Mutating a nanobody against a Dabb family protein

The target was a Dabb family protein from Bacteroidota, possibly a single domain of it. The site comprised a helical stretch, a short loop and the strand that follows, offering both greasy side chains and backbone groups available for hydrogen bonding.

Target sequence: MVIFNLPYQEGSVEARTFLEDGTRILTAIPVVRNFQAFKQVSKKNDFQYGFSMVFANQDDYDIYNQHPDHVAFVQERWLKEVTDFLEIDLNRHH

Starting nanobody: EVQLVESGGGVVQPGGSLRLSCVASRIGYRLNMIAWYRQTPGNQRDWLATIDKGGLTAYADSVKGRFTVSRDNAKNTVYLQMNSLRPEDTALYYCRDRLYGYWGQGTLVTVSS

Predicted complex (target, then binder):
């Protein structure tokens, strides 16, 4: 899971386009499961949005991380548009 | 608390070059996704370039072809190589780790004849 900020007004075309493009591109990667895009609504932090996805195991995460479409999204969109982020990666406890 | 530290700023003639460095103040903190910004008085900080942990880069159109961001992970250091400097490049230069949003204090670059 990642929560992040964009430099656009909340509800703008630019913000919506980023979220839609991220959803379309990343959901299409076969090892990605249950991709969801969110508004972050907790008052306990200043982040605006979130992406969530699930992987069967660490090997599938590594495939995702190195996948050409993920790499292209990072280089063309994420590095240019995301101003700050926090990543939380969880395994099941027990 | 992590603070980033920029260095390498100074005075240079138009057409000259400088290399800026960005390090973490805390031993053991690994730089993640580092972005360079600059700021002139009375203006917002302008994004210039970003490098991720794996070395992928992106640039603002205003500096593409003149500035190069790079990293040496063994030294835990990110660099900004600035070539063909112009008077309008005069600014306070900052690095930011976009993981958690940590900032540096800035290093001044002055380009003057």
């Amino acid at each position: 899971m990642v929560i992040f900020n964009l430099p656009y007004q909340e509800g703008s075309v630019e913000a919506r386009t980023f979220l839609e493009d991220g959803t379309r591109i990343l959901t299409a990667i076969p090892v990605v499961r249950n991709f969801q895009a969110f508004k972050q609504v907790s008052k306990k932090n200043d982040f605006q949005y979130g992406f969530s996805m699930v992987f069967a195991n660490q090997d599938d995460y590594d495939i995702y991380n190195q996948h050409p479409d993920h790499v292209a999204f990072v280089q063309e969109r994420w590095l240019k548009e995301v101003t700050d982020f926090l990543e939380i990666d969880l395994n099941r406890h027990h | 608390e992590v603070q980033l530290v920029e260095s390498g700023g100074g005075v240079v003639q138009p057409g000259g070059s400088l290399r800026l460095s960005c390090v973490a103040s805390r031993i053991g903190y690994r730089l993640n996704m580092i972005a360079w910004y600059r700021q002139t008085p009375g203006n917002q900080r302008d994004w210039l370039a970003t490098i991720d942990k794996g070395g992928l880069t992106a640039y603002a159109d205003s500096v593409k072809g003149r500035f190069t961001v790079s990293r040496d992970n063994a030294k835990n250091t990110v660099y900004l190589q600035m070539n063909s400097l112009r008077p309008e490049d005069t600014a306070l230069y900052y690095c930011r780790d976009r993981l958690y949003g940590y900032w540096g204090q800035g290093t001044l670059v002055t380009v003057s004849s």

Residues are numbered sequentially along each chain, without an antibody numbering scheme. All structures and binding outcomes here were computed, and none was measured.

In the starting model, the nanobody's CDR2 lay against the target's helical residues Val71, Val74, Gln75, Leu79 and Lys80, while CDR3 met Val82 in the loop and Thr83 to Leu86 in the strand. Met33 in CDR1 touched both regions, and framework Trp47 rested on the target's Lys80. A script chose the mutations, all in the nanobody, and each variant was built from and compared with the incumbent, the best design so far.

The first variant changed threonine 57 to leucine and alanine 58 to tyrosine in CDR2, and was predicted to be severely damaging. Thr57 had hydrogen bonded through its backbone to the target's Gln75, and Ala58 had sat against Leu79 and Lys80. The variant had no reliable placement on the target. A tyrosine ring may not fit where a methyl group did, though either mutation could have been responsible.

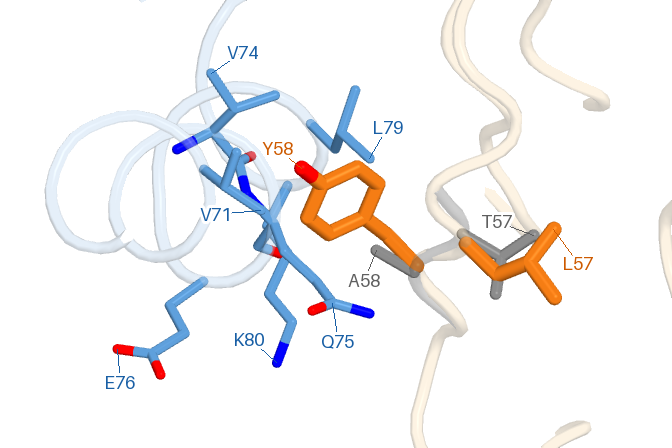
Leu57 and Tyr58 overlaid on the earlier pose near target Gln75, Leu79 and Lys80, with old side chains gray, new ones orange and target residues blue. Only one of the repeated predictions is pictured each time, with dashes for its possible hydrogen bonds; a bond that most other predictions lack is treated as absent in the text.

Threonine 50 to glycine, also in CDR2, was predicted to be damaging. The threonine had both packed against the target's Leu79 and hydrogen bonded to its backbone. Glycine has no side chain for either job, which probably explains why the modeled complex became uncertain.

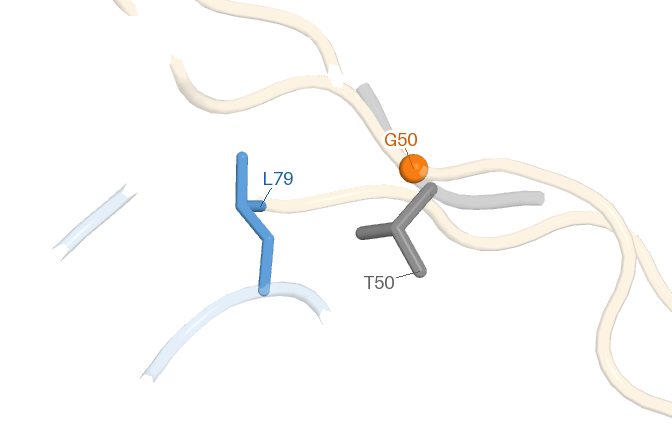
Threonine 50 to glycine beside target Leu79.

Next came leucine 56 to isoleucine with arginine 96 to proline, a pair predicted to be damaging. Ile56 kept the leucine's contacts with the target's Val71, Val74 and Gln75 and added Leu79. In CDR3, however, Pro96 made no lasting contact where arginine had formed a salt bridge with the target's Asp84. The lost charge pair seemed the likelier cause.

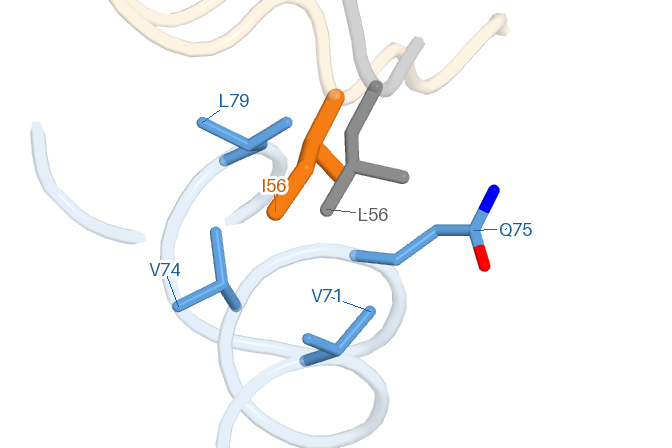
Leucine 56 to isoleucine among target Val71, Val74, Gln75 and Leu79.

Threonine 50 to serine with threonine 57 to valine was predicted to be tolerated, with no real gain. Ser50 preserved the packing and hydrogen bond with the target's Leu79, suggesting that the hydroxyl mattered more than threonine's methyl group. Val57 still bonded to Gln75 through its backbone, which needs no particular side chain. The starting design remained the incumbent.

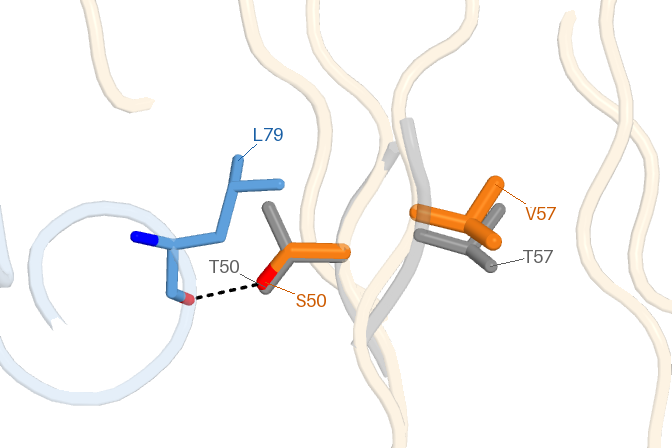
Threonine 50 to serine and threonine 57 to valine, with target Leu79.

Heavy damage was predicted for alanine 58 to isoleucine with arginine 98 to tyrosine. Arg98 had been a hub in CDR3: it hydrogen bonded to the backbone of the target's Leu79 and Val82, packed against Val82, Thr83 and Phe85, and paired backbone to backbone with Phe85. No dependable pose emerged. A rigid ring would struggle to copy that reach, and Ile58 may also have crowded the helix.

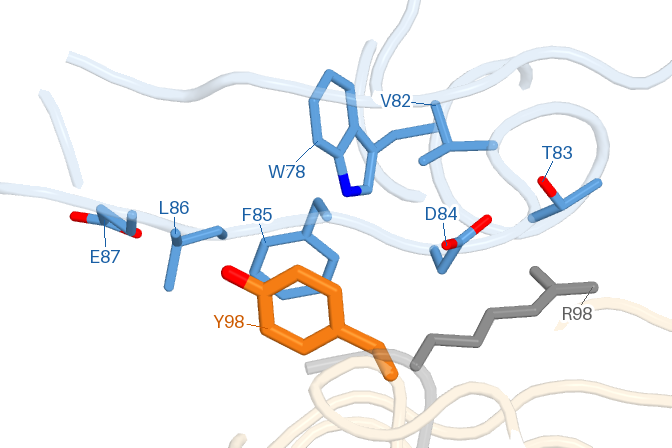
Arginine 98 to tyrosine, overlaid on the earlier pose near target Val82, Thr83 and Phe85.

Leucine 56 to methionine with arginine 98 to leucine was likewise predicted to be very damaging. The model could not settle on a binding arrangement. Methionine remained hydrophobic enough for the target's Val71 and Val74, whereas a leucine side chain cannot hydrogen bond to the backbone of Leu79 and Val82. That made position 98 the stronger suspect, without proving it.

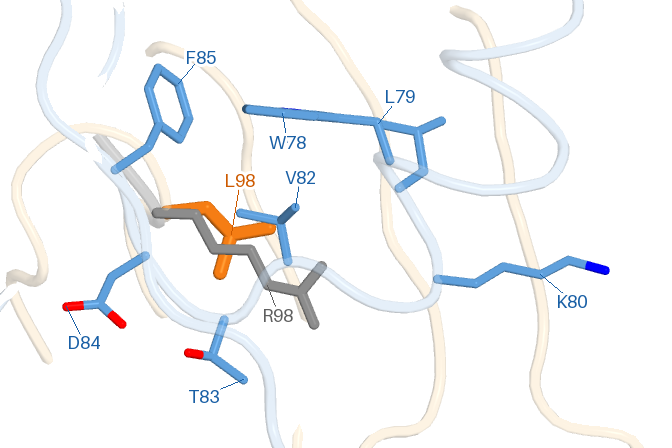
Arginine 98 to leucine, overlaid on the earlier pose near target Leu79, Val82 and Phe85.

Combining alanine 58 to tryptophan with arginine 98 to lysine was predicted to be highly damaging. Again there was no trustworthy complex to inspect. Lysine kept a long, positive side chain at 98, while tryptophan put the largest side chain of all into alanine's spot against the target's Leu79 and Lys80, so crowding was a plausible cause.

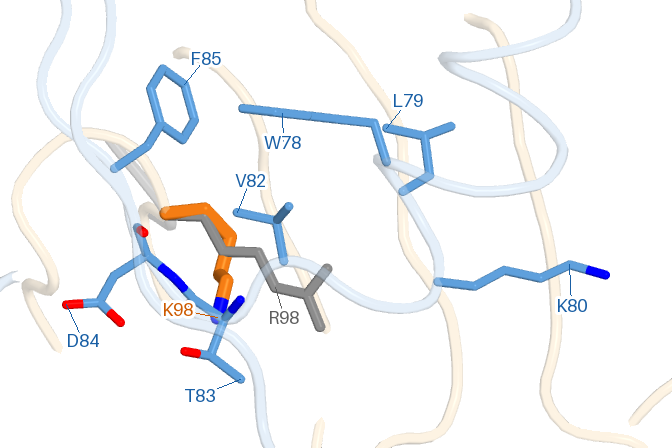
Arginine 98 to lysine, overlaid on the earlier pose near target Leu79, Val82 and Phe85.

On its own, arginine 98 to serine was predicted to be tolerated, leaving the incumbent in place. Ser98 gave up the bonds to the target's Leu79 and Val82 but bonded to the backbone of Thr83 and kept the packing and backbone pairing with Phe85. The nanobody's Arg96 also gained a bond to Thr83, while its Leu56 lost touch with Gln75. Arginine was therefore replaceable, perhaps because new hydrogen bonds offset the old ones.

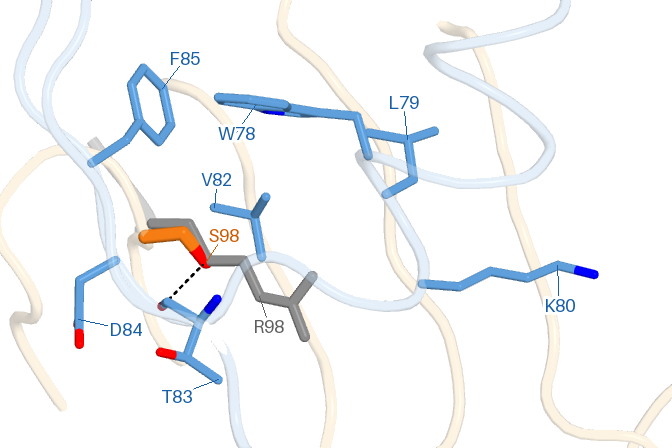
Arginine 98 to serine near target Leu79, Val82, Thr83 and Phe85.

Alanine 58 to phenylalanine with arginine 98 to isoleucine was predicted to be severely damaging. No convincing pose survived. The variant combined two suspected liabilities, bulk against the target's Leu79 and Lys80 and a nonpolar side chain facing its backbone around Val82, and their effects could not be separated.

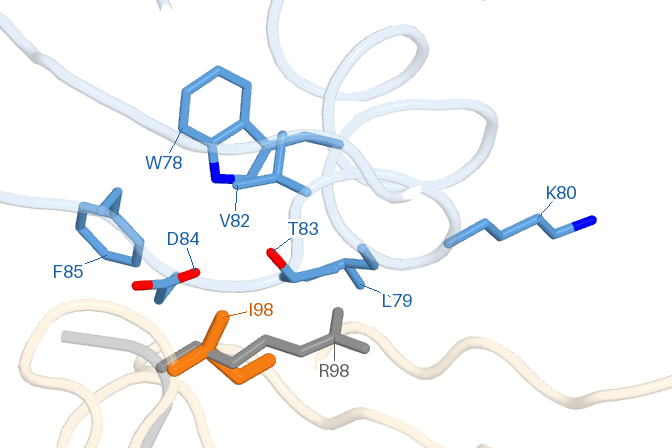
Arginine 98 to isoleucine, overlaid on the earlier pose near target Leu79, Val82 and Phe85.

Arginine 98 to lysine, this time alone, was predicted to be advantageous and gave a new incumbent. Lys98 retained the hydrogen bonds to the target's Leu79, Val82 and Phe85, losing only the packing against Val82. Its amino group suits backbone carbonyls, but the contacts did not explain why it beat arginine. The result did point to Trp58 as the problem in the earlier pairing.

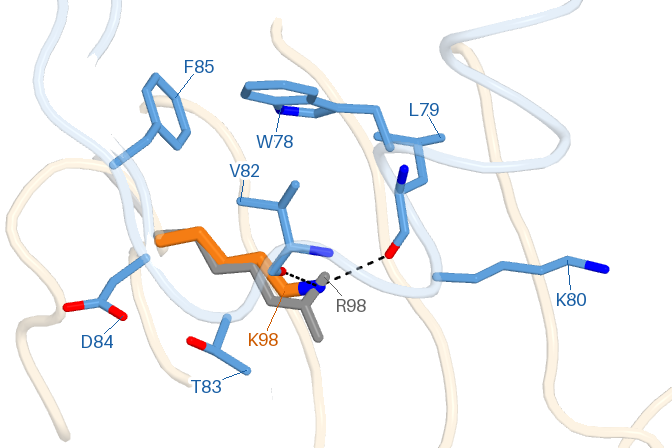
Arginine 98 to lysine beside target Leu79, Val82, Thr83 and Phe85.

Aspartate 52 to asparagine, together with lysine 98 back to arginine, was predicted to be damaging. In CDR2, Asn52 packed against the target's Leu79, which aspartate had only grazed. Arg98 recovered its Val82 packing, and Arg96 gained a bond to the Thr83 backbone. Extra contacts thus came with a poorer outcome, consistent with the preference for lysine just seen.

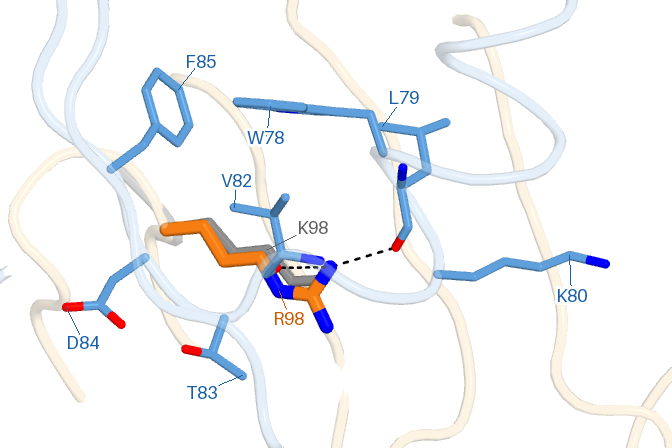
Lysine 98 to arginine near target Leu79, Val82, Thr83 and Phe85.

The prediction for leucine 56 to serine with arginine 96 to tyrosine was strongly damaging. In the incumbent, Leu56 covered the target's Val71, Val74, Gln75 and Leu79, and Arg96 paired with Asp84. Serine is too small and polar to cover that patch, and tyrosine has no positive charge. Either loss may have left the variant without a credible pose.

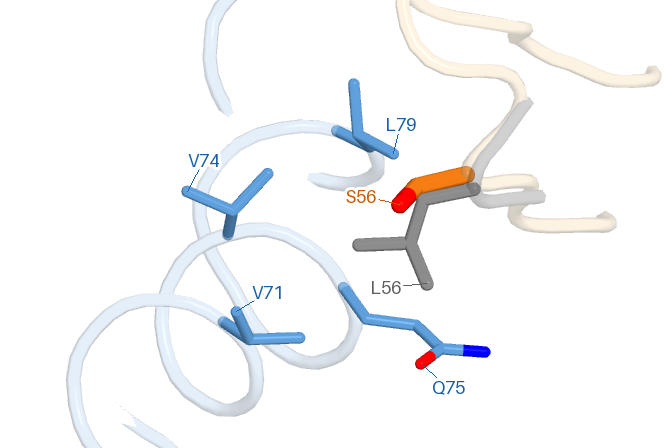
Leucine 56 to serine, shown with target Val71, Val74, Gln75 and Leu79.

Methionine 33 to glutamate with arginine 96 to lysine was predicted to be advantageous, and both were carried forward. Glu33 still packed against the target's Leu79 and Phe85, though no longer against Trp78. Lys96 kept the salt bridge to Asp84 and added a hydrogen bond to the Thr83 backbone, while Lys98 picked up contact with Val82. A closer fit along the strand may have helped, but neither mutation was tested alone.

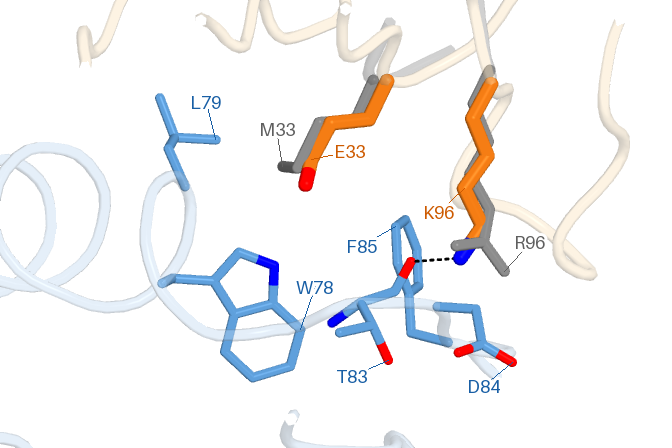
Methionine 33 to glutamate and arginine 96 to lysine, with target Trp78, Leu79, Thr83, Asp84 and Phe85.

Asparagine 32 to aspartate with aspartate 52 to asparagine was also predicted to be advantageous, and became the incumbent. Before and after, position 32 in CDR1 only brushed the target's Phe85, and position 52 only brushed Val74 and Leu79. The contacts offered no explanation, although moving a negative charge away from those two hydrophobic helix residues could have been favorable.

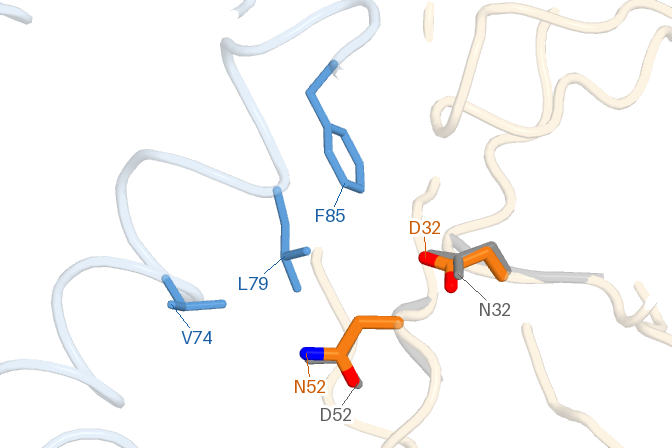
Asparagine 32 to aspartate and aspartate 52 to asparagine, near target Val74, Leu79 and Phe85.

Changing lysine 53 to threonine and tyrosine 100 to glycine was predicted to be advantageous, so both were kept. Position 53 in CDR2 had no consistent target contact with either residue. In CDR3, Gly100 lost the tyrosine's packing against the target's Leu86 but held the backbone hydrogen bond with Phe85. The ring was apparently dispensable, though the source of the gain was unclear.

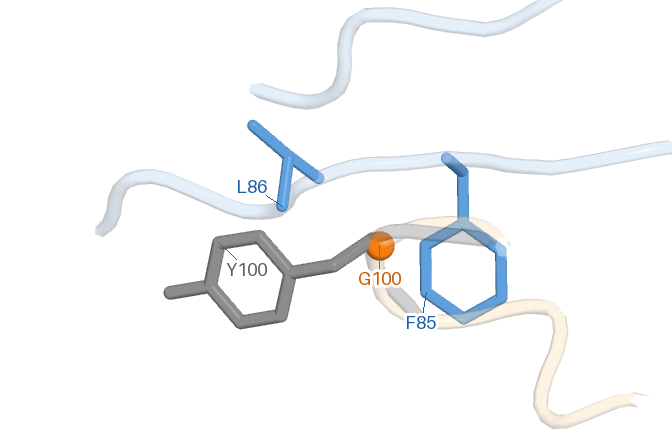
Tyrosine 100 to glycine beside target Phe85 and Leu86.

Threonine 50 to asparagine with tyrosine 59 to threonine was predicted to be very damaging. The model no longer placed the nanobody with any certainty. Tyr59 had made only glancing contact with the target's Lys80, whereas Thr50 had bonded to the Leu79 backbone. Asparagine's longer amide may have missed a geometry that threonine and serine both achieved, though a structural role for Tyr59 was also possible.

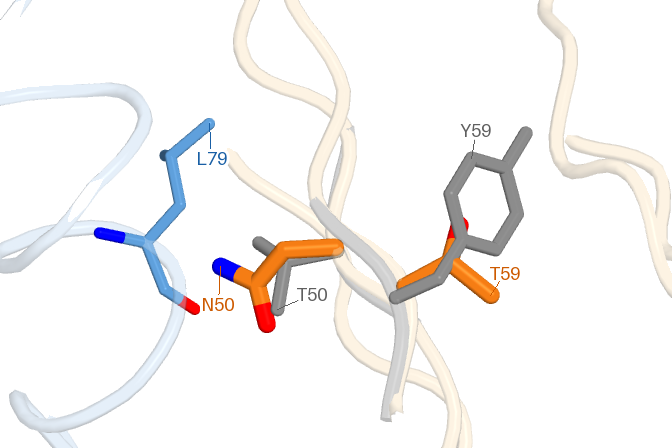
Threonine 50 to asparagine and tyrosine 59 to threonine, overlaid on the earlier pose with target Leu79.

Reverting glutamate 33 to methionine and lysine 98 to arginine was predicted to be severely damaging. By then Glu33 was hydrogen bonding to the target's Trp78 as well as packing against Leu79 and Phe85. The variant took a different pose, with Met33 against Val74 and Arg98 bonded to the target's Asn65, away from the strand. Both residues had fitted the starting design, so their effect seemed to depend on the mutations accumulated around them.

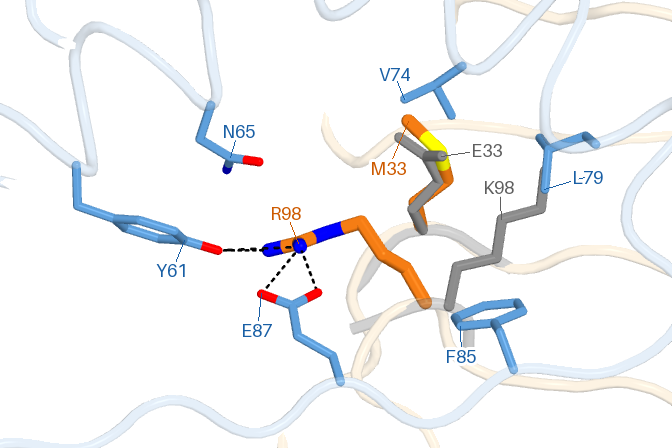
Glutamate 33 to methionine and lysine 98 to arginine, with the old binder overlaid on the new pose near target Asn65, Val74, Leu79 and Phe85.

The best design overall carried Asp32, Glu33, Asn52, Thr53, Lys96, Lys98 and Gly100. It had a confidently modeled interface and was predicted to be far better than the start.

Final nanobody: EVQLVESGGGVVQPGGSLRLSCVASRIGYRLDEIAWYRQTPGNQRDWLATINTGGLTAYADSVKGRFTVSRDNAKNTVYLQMNSLRPEDTALYYCKDKLGGYWGQGTLVTVSS

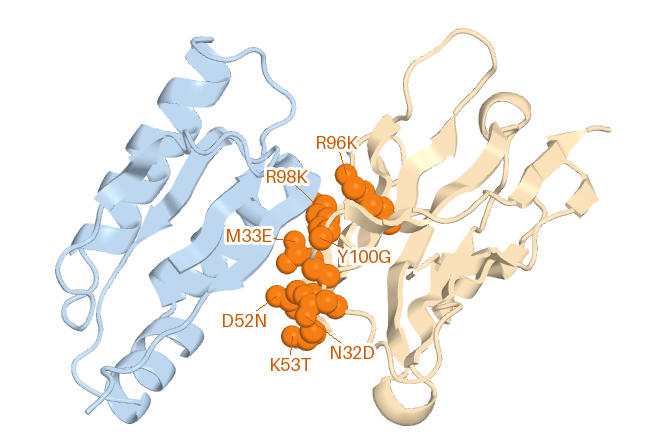
The final complex, with the target pale blue, the nanobody pale orange and side chains that differ from the start as orange spheres.

Taken together, the predictions favored a binder that gripped the target's Leu79 and Phe85 and hydrogen bonded to the backbone between them. Along the helix, that meant a small hydroxyl residue at nanobody position 50, a hydrophobic side chain such as leucine at 56 over Val71 and Val74, and alanine at 58. Glutamate at 33 could pack against Leu79 and Phe85 while bonding to Trp78.

Along the loop and strand, the predictions favored lysine at 98 and a positive residue at 96, although in the final model Lys96 held the Thr83 backbone without the Asp84 salt bridge. Leu99 covered the target's Phe85 and Leu86, while positions 57 and 100 contributed through their backbones. One untested concern was framework Lys64, which sat close to the like-charged Lys80 of the target.

The predictions argued against glycine at 50. They also disfavored larger residues at 58, hydrophobic or aromatic ones at 98, serine at 56 and loss of the charge at 96, though each of these was seen only alongside a second mutation.